The target is a bacterial DUF4186 domain-containing protein.

Target sequence: MRNLDDIFKALSKSAFRSKFHLKGKDLDYLRSKSLPVILVHAQDFIAERLAPAVLENDGKQTPFRGHPVFVAQHATACCCRGCLQKWHYIAKGRALTPAEEAYIVAVLERWLLEETKKLP

Starting nanobody, numbered sequentially along the chain: QVQLQESGGGLVQPGGSLRLSCAASGFTLSKASMYWVRQAPEKGLEWVSTILAVEGSTYYKDSVKGRFTVSRDNAKNTLYLQMNSLKPEDAAQYYCATALREYGETRDYRGQGTQVTVSS

Computed backbone of the complex, before any changes:
């Protein structure tokens, strides 16, 4: 796990991660539900798709579209266990701890908040 | 079967208090993030409060902050909303809700609701 300022500074230097933005149906959905409800969805996605020690589709665990959280996960490198290890120093090959799940939710929250500040 | 059943609504005077309960079955409440929404006549659903599973972080709509407290009793698999200093604008049908995986998709579940009426 990393300091949030440090990881967001690192992400800003990645062309791939910097290309993701909330728009269209994903932005509309976030606005209609509110961020705290979207974070409920985020916790569920992380517990189901990332937390288990063994995942069949490692590296392809997060869809690119269909929910604002999916966009946030790709933008912050929280989209698979390989990315969590590389970018967030969270070892793969074991289940996530509750502290690691909370950290990932905090990363997603920060990105979603910053995205909504950029938009009219 | 996932089920949520709200109770504890009723009639109170302005400035009064109520504690709403949400009994959960078919899932472990301590592993799920939970939220409260409300609906007044001829209005859409309005988000009220959220409690996240992993960190226990709580969120409140600005108009209820300082008056409402969301909490849970994991041993009873029950969510609570303590509502103090009730105002006429708080009158609504109150629902508890969660988001869970069903057949590979995340779905929101909510109960049938409990009515809160505030009048002198």
């Amino acid at each position: 796990m990393r300091n949030l300022d440090d990881i967001f500074k690192a992400l800003s230097k990645s062309a791939f991660r910097s290309k993701f933005h909330l728009k269209g149906k994903d932005l509309d959905y976030l606005r209609s539900k509110s961020l705290p409800v979207i974070l409920v969805h985020a916790q569920d996605f992380i517990a189901e798709r990332l937390a288990p020690a063994v995942l069949e589709n490692d590296g392809k665990q997060t869809p690119f579209r269909g929910h604002p959280v999916f966009v946030a996960q790709h933008a912050t490198a929280c989209c698979c266990r390989g990315c969590l290890q590389k970018w967030h120093y969270i070892a793969k090959g074991r289940a996530l701890t509750p502290a690691e799940e909370a950290y990932i939710v905090a990363v997603l929250e920060r990105w979603l908040l910053e995205e909504t500040k950029k938009l009219p | 079967q996932v089920q949520l059943q709200e109770s504890g609504g009723g009639l109170v005077q302005p400035g009064g208090s109520l504690r709403l309960s949400c009994a959960a079955s078919g899932f472990t409440l301590s592993k799920a993030s939970m939220y409260w929404v409300r609906q007044a006549p001829e209005k859409g659903l309005e988000w009220v409060s959220t409690i996240l599973a992993v960190e226990g972080s709580t969120y409140y709509k600005d108009s209820v902050k300082g008056r409402f407290t969301v909490s849970r009793d994991n041993a009873k698999n029950t969510l609570y909303l303590q509502m103090n200093s009730l105002k006429p604008e708080d009158a609504a049908q109150y629902y508890c809700a969660t988001a869970l995986r069903e057949y590979g998709e995340t779905r929101d579940y909510r109960g049938q609701g409990t009515q809160v009426t505030v009048s002198s």

Structures and binding outcomes alike are computational predictions, not measurements.

Is E55Y in the binder's CDR2 predicted to be deleterious to binding? Yes, strongly. Binder E55 rests against target A102, whereas the tyrosine variant has no reliably modelled placement on the target. The ring may be too bulky for this spot beside a helix. The starting nanobody remains the working design.

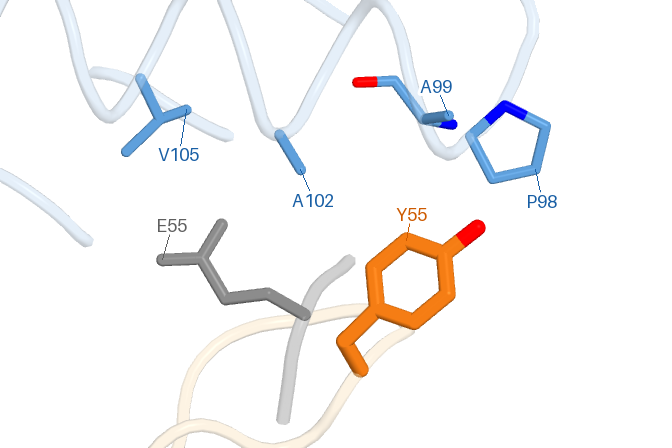
E55Y laid onto the earlier pose, with the old side chain gray, the new one orange, and target P98, A99, A102 and V105 blue. These views use one predicted model apiece and draw its polar contacts as dashes; the text counts only contacts that most of the models share.

Does the E55A variant retain, exceed or fall short of the working design's predicted binding? It exceeds it. Alanine only grazes target A102, where glutamate packs, so added contact does not explain the gain. Removing a charge that is costly to shield from water may help. E55A enters the working design.

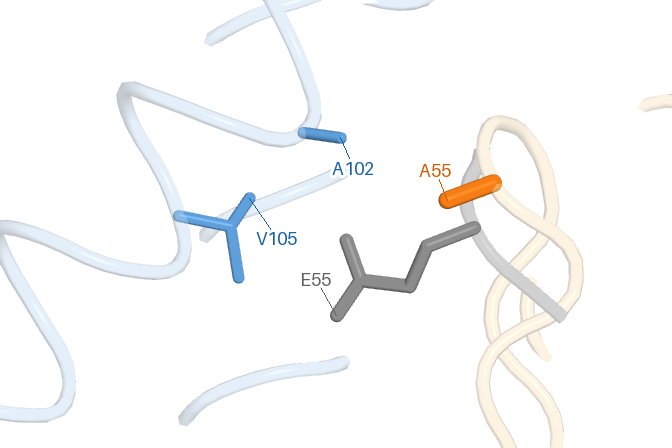
E55A beside target A102 and V105.

Is it true that V54S in CDR2 would leave binding unaffected? No, predicted binding drops sharply. Binder V54 fits against target Q43, P98 and E101, and with serine the complex becomes uncertain. A smaller, polar side chain probably cannot replace valine's packing against the proline ring and the carbon portions of the other side chains.

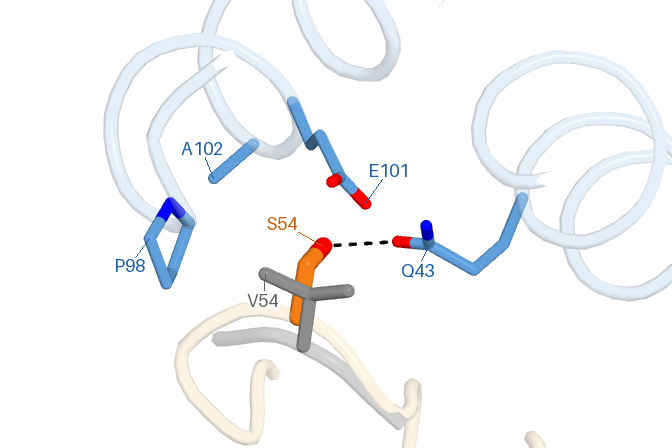
V54S among target Q43, P98, E101 and A102.

Would the nanobody bind better or worse after Y35H in CDR1? Much worse, by prediction. Binder Y35 covers target V37 and V40, but the histidine variant finds no convincing fit. Histidine's smaller, more polar ring is plausibly a poor partner for these hydrophobic valines.

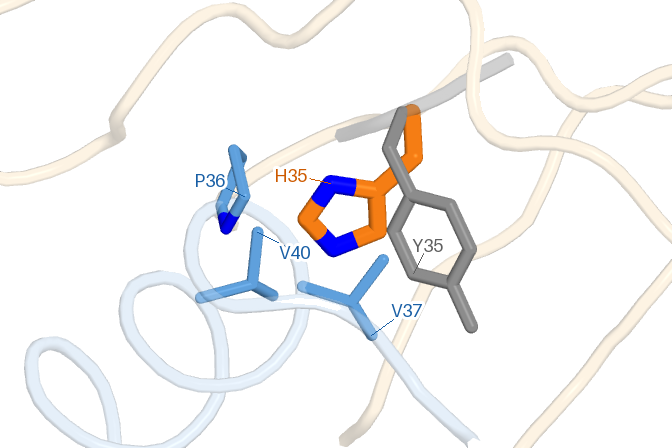
Y35H overlaid on the earlier pose, with target P36, V37 and V40.

Is D108E in CDR3 expected to harm binding? Yes, severely. Binder D108 forms a hydrogen bond to target H41, while the variant's contacts cannot be assigned reliably. Glutamate keeps the charge and adds a methylene group, which suggests that the reach of the side chain matters here.

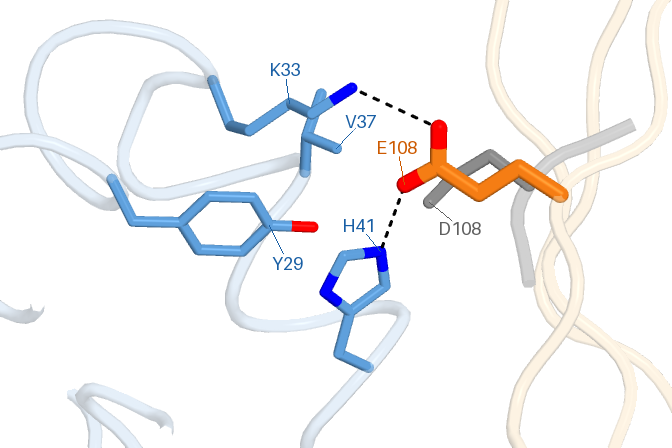
D108E with target Y29, K33, V37 and H41.

With R101D in CDR3, does predicted binding match, exceed or fall short of the working design's? It exceeds it. Binder R101 forms a salt bridge with target E48 but also lies near the positive target R49. Aspartate gives up that bridge, still packs against E48, and makes a backbone-mediated hydrogen bond with target D44. Elsewhere, binder G104 gains a backbone hydrogen bond with target R49, and binder T50 gains a hydrogen bond to the backbone of target P36.

Relief of the repulsion with R49, together with these bonds, may outweigh the cost of putting a negative charge near target D44 and E48. R101D joins E55A in the working design.

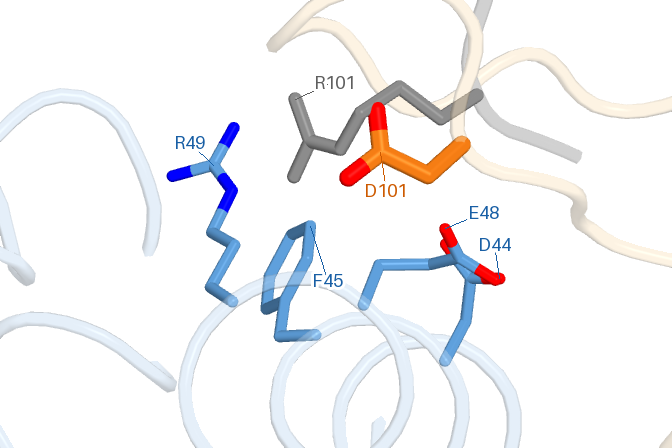
R101D with target D44, F45, E48 and R49.

Would L52A in CDR2 leave binding as it is? No, computed binding falls steeply. Binder L52 lies against target L39 and V40, and with alanine no dependable complex emerges. A methyl group is probably too short to reach this hydrophobic surface.

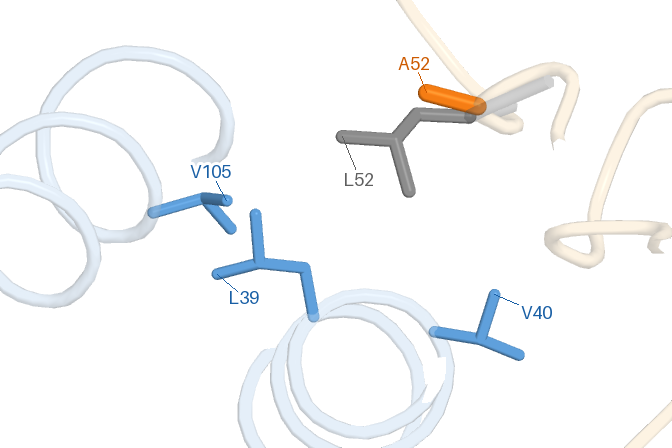
L52A placed on the earlier pose, near target L39, V40 and V105.

Is binding expected to be better or worse after T50V in CDR2? Far worse. Binder T50 touches target P36 and hydrogen-bonds to its backbone, whereas the variant's position on the target is unresolved. Valine has nearly threonine's shape but lacks its hydroxyl, so the lost hydrogen bond is the likely cause.

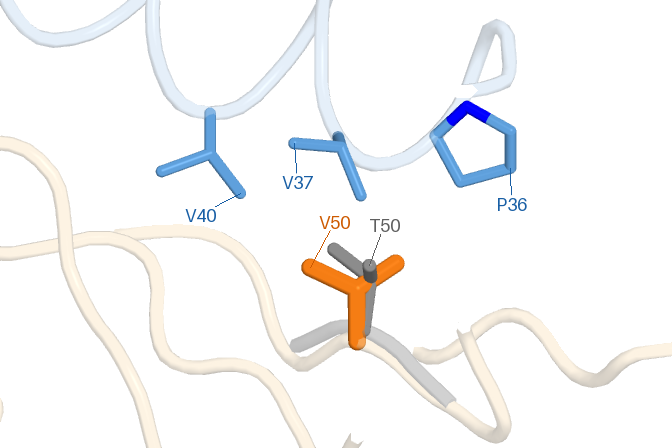
T50V superimposed on the earlier pose, with target P36, V37 and V40.

Is M34N in CDR1 deleterious to predicted binding? Yes, highly. Binder M34 only brushes target V40, so its contacts do not explain why the variant lacks a credible bound arrangement. This position usually points into a nanobody's core, and a polar asparagine there might disturb the neighbouring binder residues S33 and Y35.

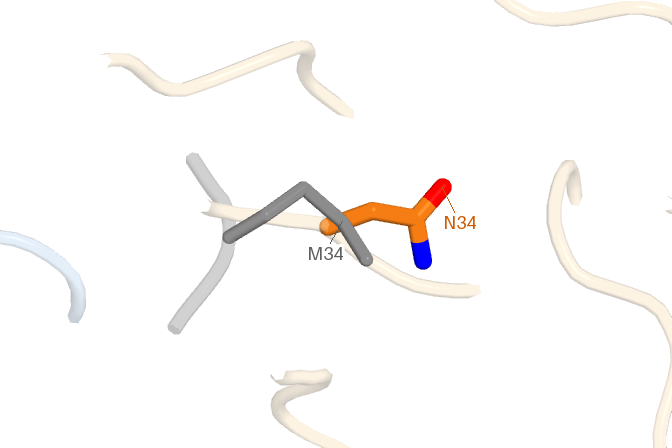
M34N, with no target residue close enough to be drawn.

Does the Y35M variant keep, surpass or fall short of the working design's modelled binding? It falls far short. Tyrosine's packing on target V37 and V40 gives way to an uncertain interface. Since both flexible, hydrophobic methionine and the smaller ring of histidine fare badly, the site seems to need the broad, rigid face that tyrosine supplies.

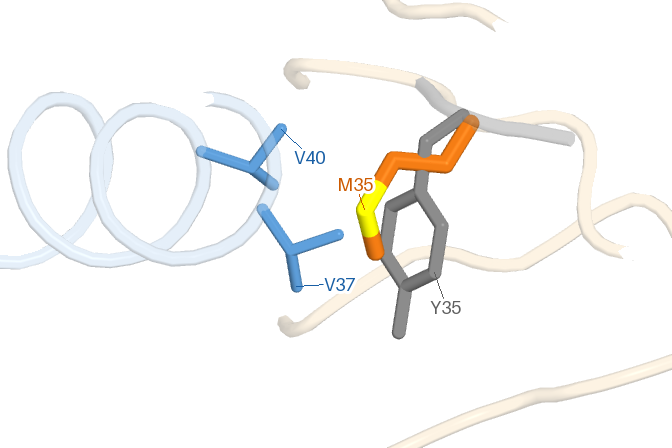
Y35M laid onto the earlier pose, beside target V37 and V40.

Is it true that A99W, D101K and D108N, made together in CDR3, would leave binding unaffected? No, a large drop is predicted. In the working design, binder A99 packs against target H41, binder D108 hydrogen-bonds to that histidine, and binder D101 meets target D44 and E48. The variant yields no trustworthy contacts. Tryptophan may crowd H41, lysine may restore repulsion with target R49, and asparagine removes a charge, but these effects cannot be separated.

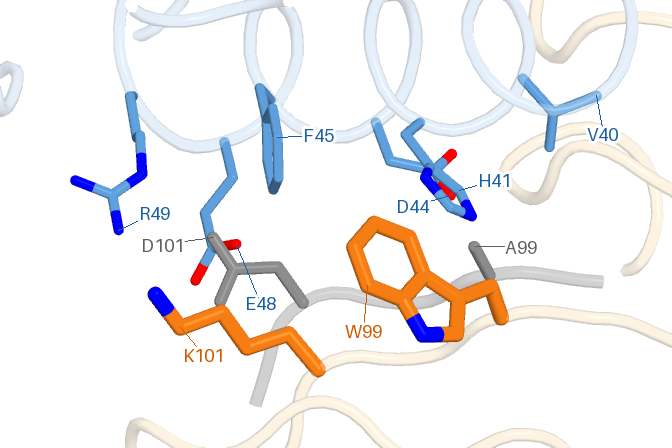
D101K and A99W with target V40, H41, D44, F45, E48 and R49.

Would the nanobody bind better or worse with L52G in CDR2 plus G104Q and T106L in CDR3? Much worse, the prediction says. Before the changes, binder L52 contacts target L39 and V40, binder G104 has its backbone bond with target R49, and binder T106 hydrogen-bonds to target D44 while leaning on target F45. Afterwards, the binding mode is unclear. Given L52A, losing the leucine could be enough, so this variant says little about the other changes.

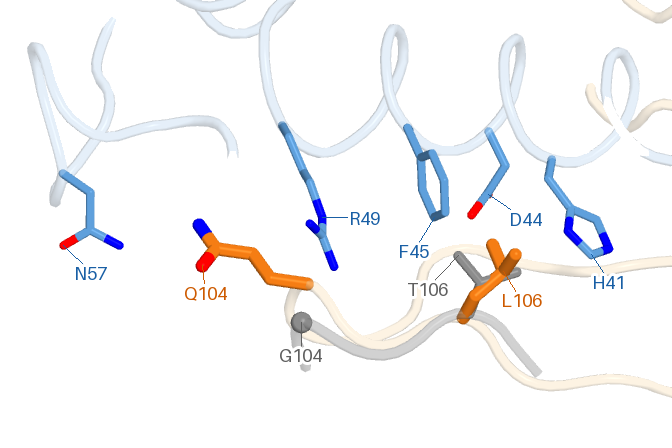
T106L and G104Q overlaid on the earlier pose, with target H41, D44, F45, R49 and N57.

Does S33V in CDR1 damage predicted binding? Yes, greatly. Binder S33 sits against target V40, and although valine looks like a natural partner for it, the variant cannot be placed with confidence. There may be too little room for a branched side chain.

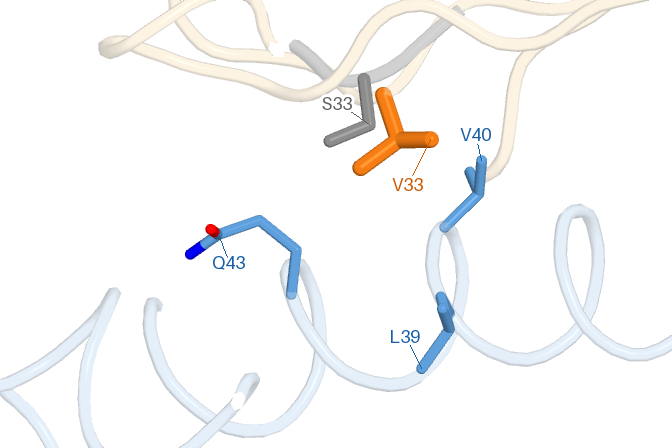
S33V placed on the earlier pose, near target L39, V40 and Q43.

Does the V54R variant retain, exceed or fall below the computed binding of the working design? It falls far below. Valine's contacts with target Q43, P98 and E101 are replaced by no well-defined interface, even though arginine could in principle pair with E101. Taken with V54S, this points to a need for a compact, nonpolar side chain.

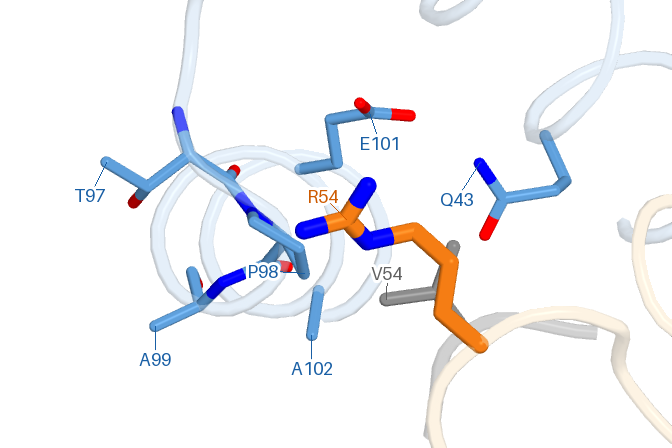
V54R superimposed on the earlier pose, among target Q43, T97, P98, A99, E101 and A102.

Would binding be unaffected by D108Q? No, it is expected to drop heavily. Aspartate's hydrogen bond to target H41 has no reliable counterpart, as the variant's placement is uncertain. Glutamine is neutral and glutamate is charged, yet both lose out here, so their shared extra length is a plausible reason.

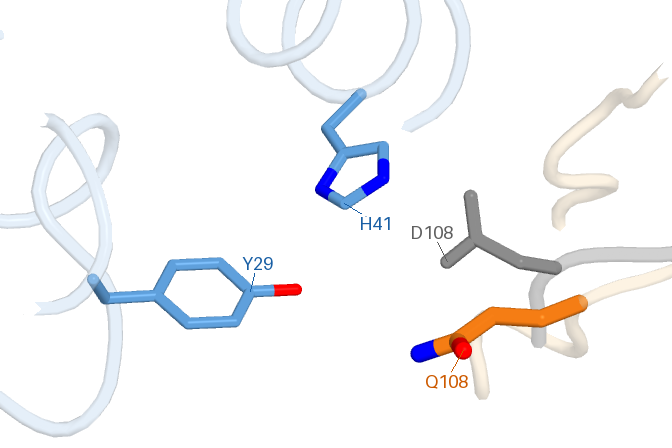
D108Q laid onto the earlier pose, with target Y29 and H41.

Is modelled binding better or worse after L52F? Far worse. Leucine nestles against target L39 and V40, while phenylalanine gives no settled fit. With alanine apparently too small and phenylalanine perhaps too large or rigid, shape seems to matter as well as hydrophobicity.

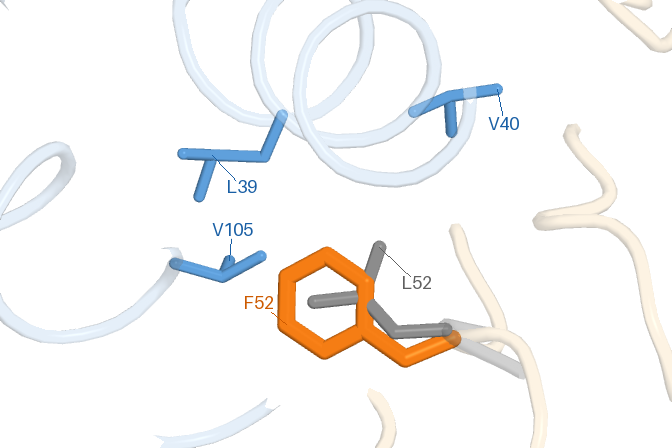
L52F overlaid on the earlier pose, beside target L39, V40 and V105.

Are A55E and S57I in CDR2, combined with T106M in CDR3, deleterious to binding? No, they are predicted to be advantageous. Where binder A55 only skims target A102, the restored glutamate packs along target P98, A99 and A102. Binder S57 has no steady target contact, and isoleucine just reaches A102. At binder position 106, methionine trades threonine's hydrogen bond to target D44 for packing across target H41, D44 and F45, a surface whose rings may suit a flexible, sulfur-containing chain.

Other contacts shift too. Binder S33 gains packing with target Q43, and binder D101 with target F45. Binder T50 moves its packing from target P36 to V40, while binder L52 loses target L39 and binder Y59 loses target P36. No single change can take the credit, and since E55A is favorable in the starting design, the returning glutamate is not necessarily a help. All three changes are carried forward.

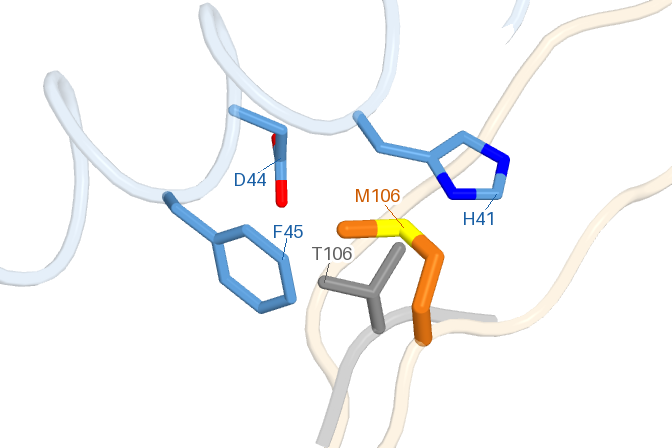
T106M with target H41, D44 and F45.

This variant is the best overall, with a confidently modelled interface and far better predicted binding than the start. Because position 55 is back to glutamate, its net changes are S57I, R101D and T106M.

Final sequence: QVQLQESGGGLVQPGGSLRLSCAASGFTLSKASMYWVRQAPEKGLEWVSTILAVEGITYYKDSVKGRFTVSRDNAKNTLYLQMNSLKPEDAAQYYCATALDEYGEMRDYRGQGTQVTVSS

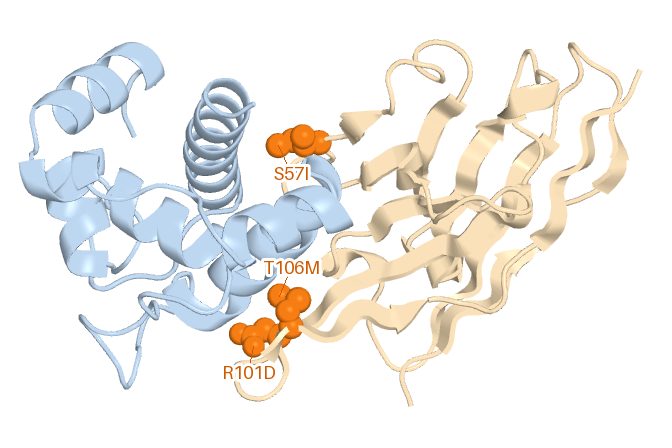
The whole final complex, with the target pale blue, the binder pale orange, and the side chains that differ from the start as orange spheres.

The predictions favor a binder that closely fits the hydrophobic helical patch of target P36, V37, L39 and V40. On the binder, that means aromatic residues at Y35, framework W47 and Y59, a medium aliphatic chain at L52, and a small residue at S33. Hydrogen bonds accompany this packing, from binder T50 to the backbone of target P36 and from binder Y59 to target E109. Nearby, compact, nonpolar binder V54 fits among target Q43, P98, E101 and A102. The case for W47 and Y59 rests on contacts alone, as neither is varied.

Along the more polar stretch from target H41 to R49, the predictions favor short acidic side chains and flexible packing from CDR3. In the final model, binder D101 forms a salt bridge with target R49, and binder D108 forms one with target K33 while hydrogen-bonding to target H41. Small binder residues A99 and G104 sit against target H41 and R49 respectively, and binder M106 spans target H41, D44 and F45, though these three binder positions are changed only in combinations.

The predictions argue against tyrosine at binder position 55, arginine at 101, a longer side chain at 108, valine at 33 or 50, and asparagine at 34. They also discourage replacing the tyrosine at 35, making 54 polar or charged, and either shrinking or enlarging the leucine at 52.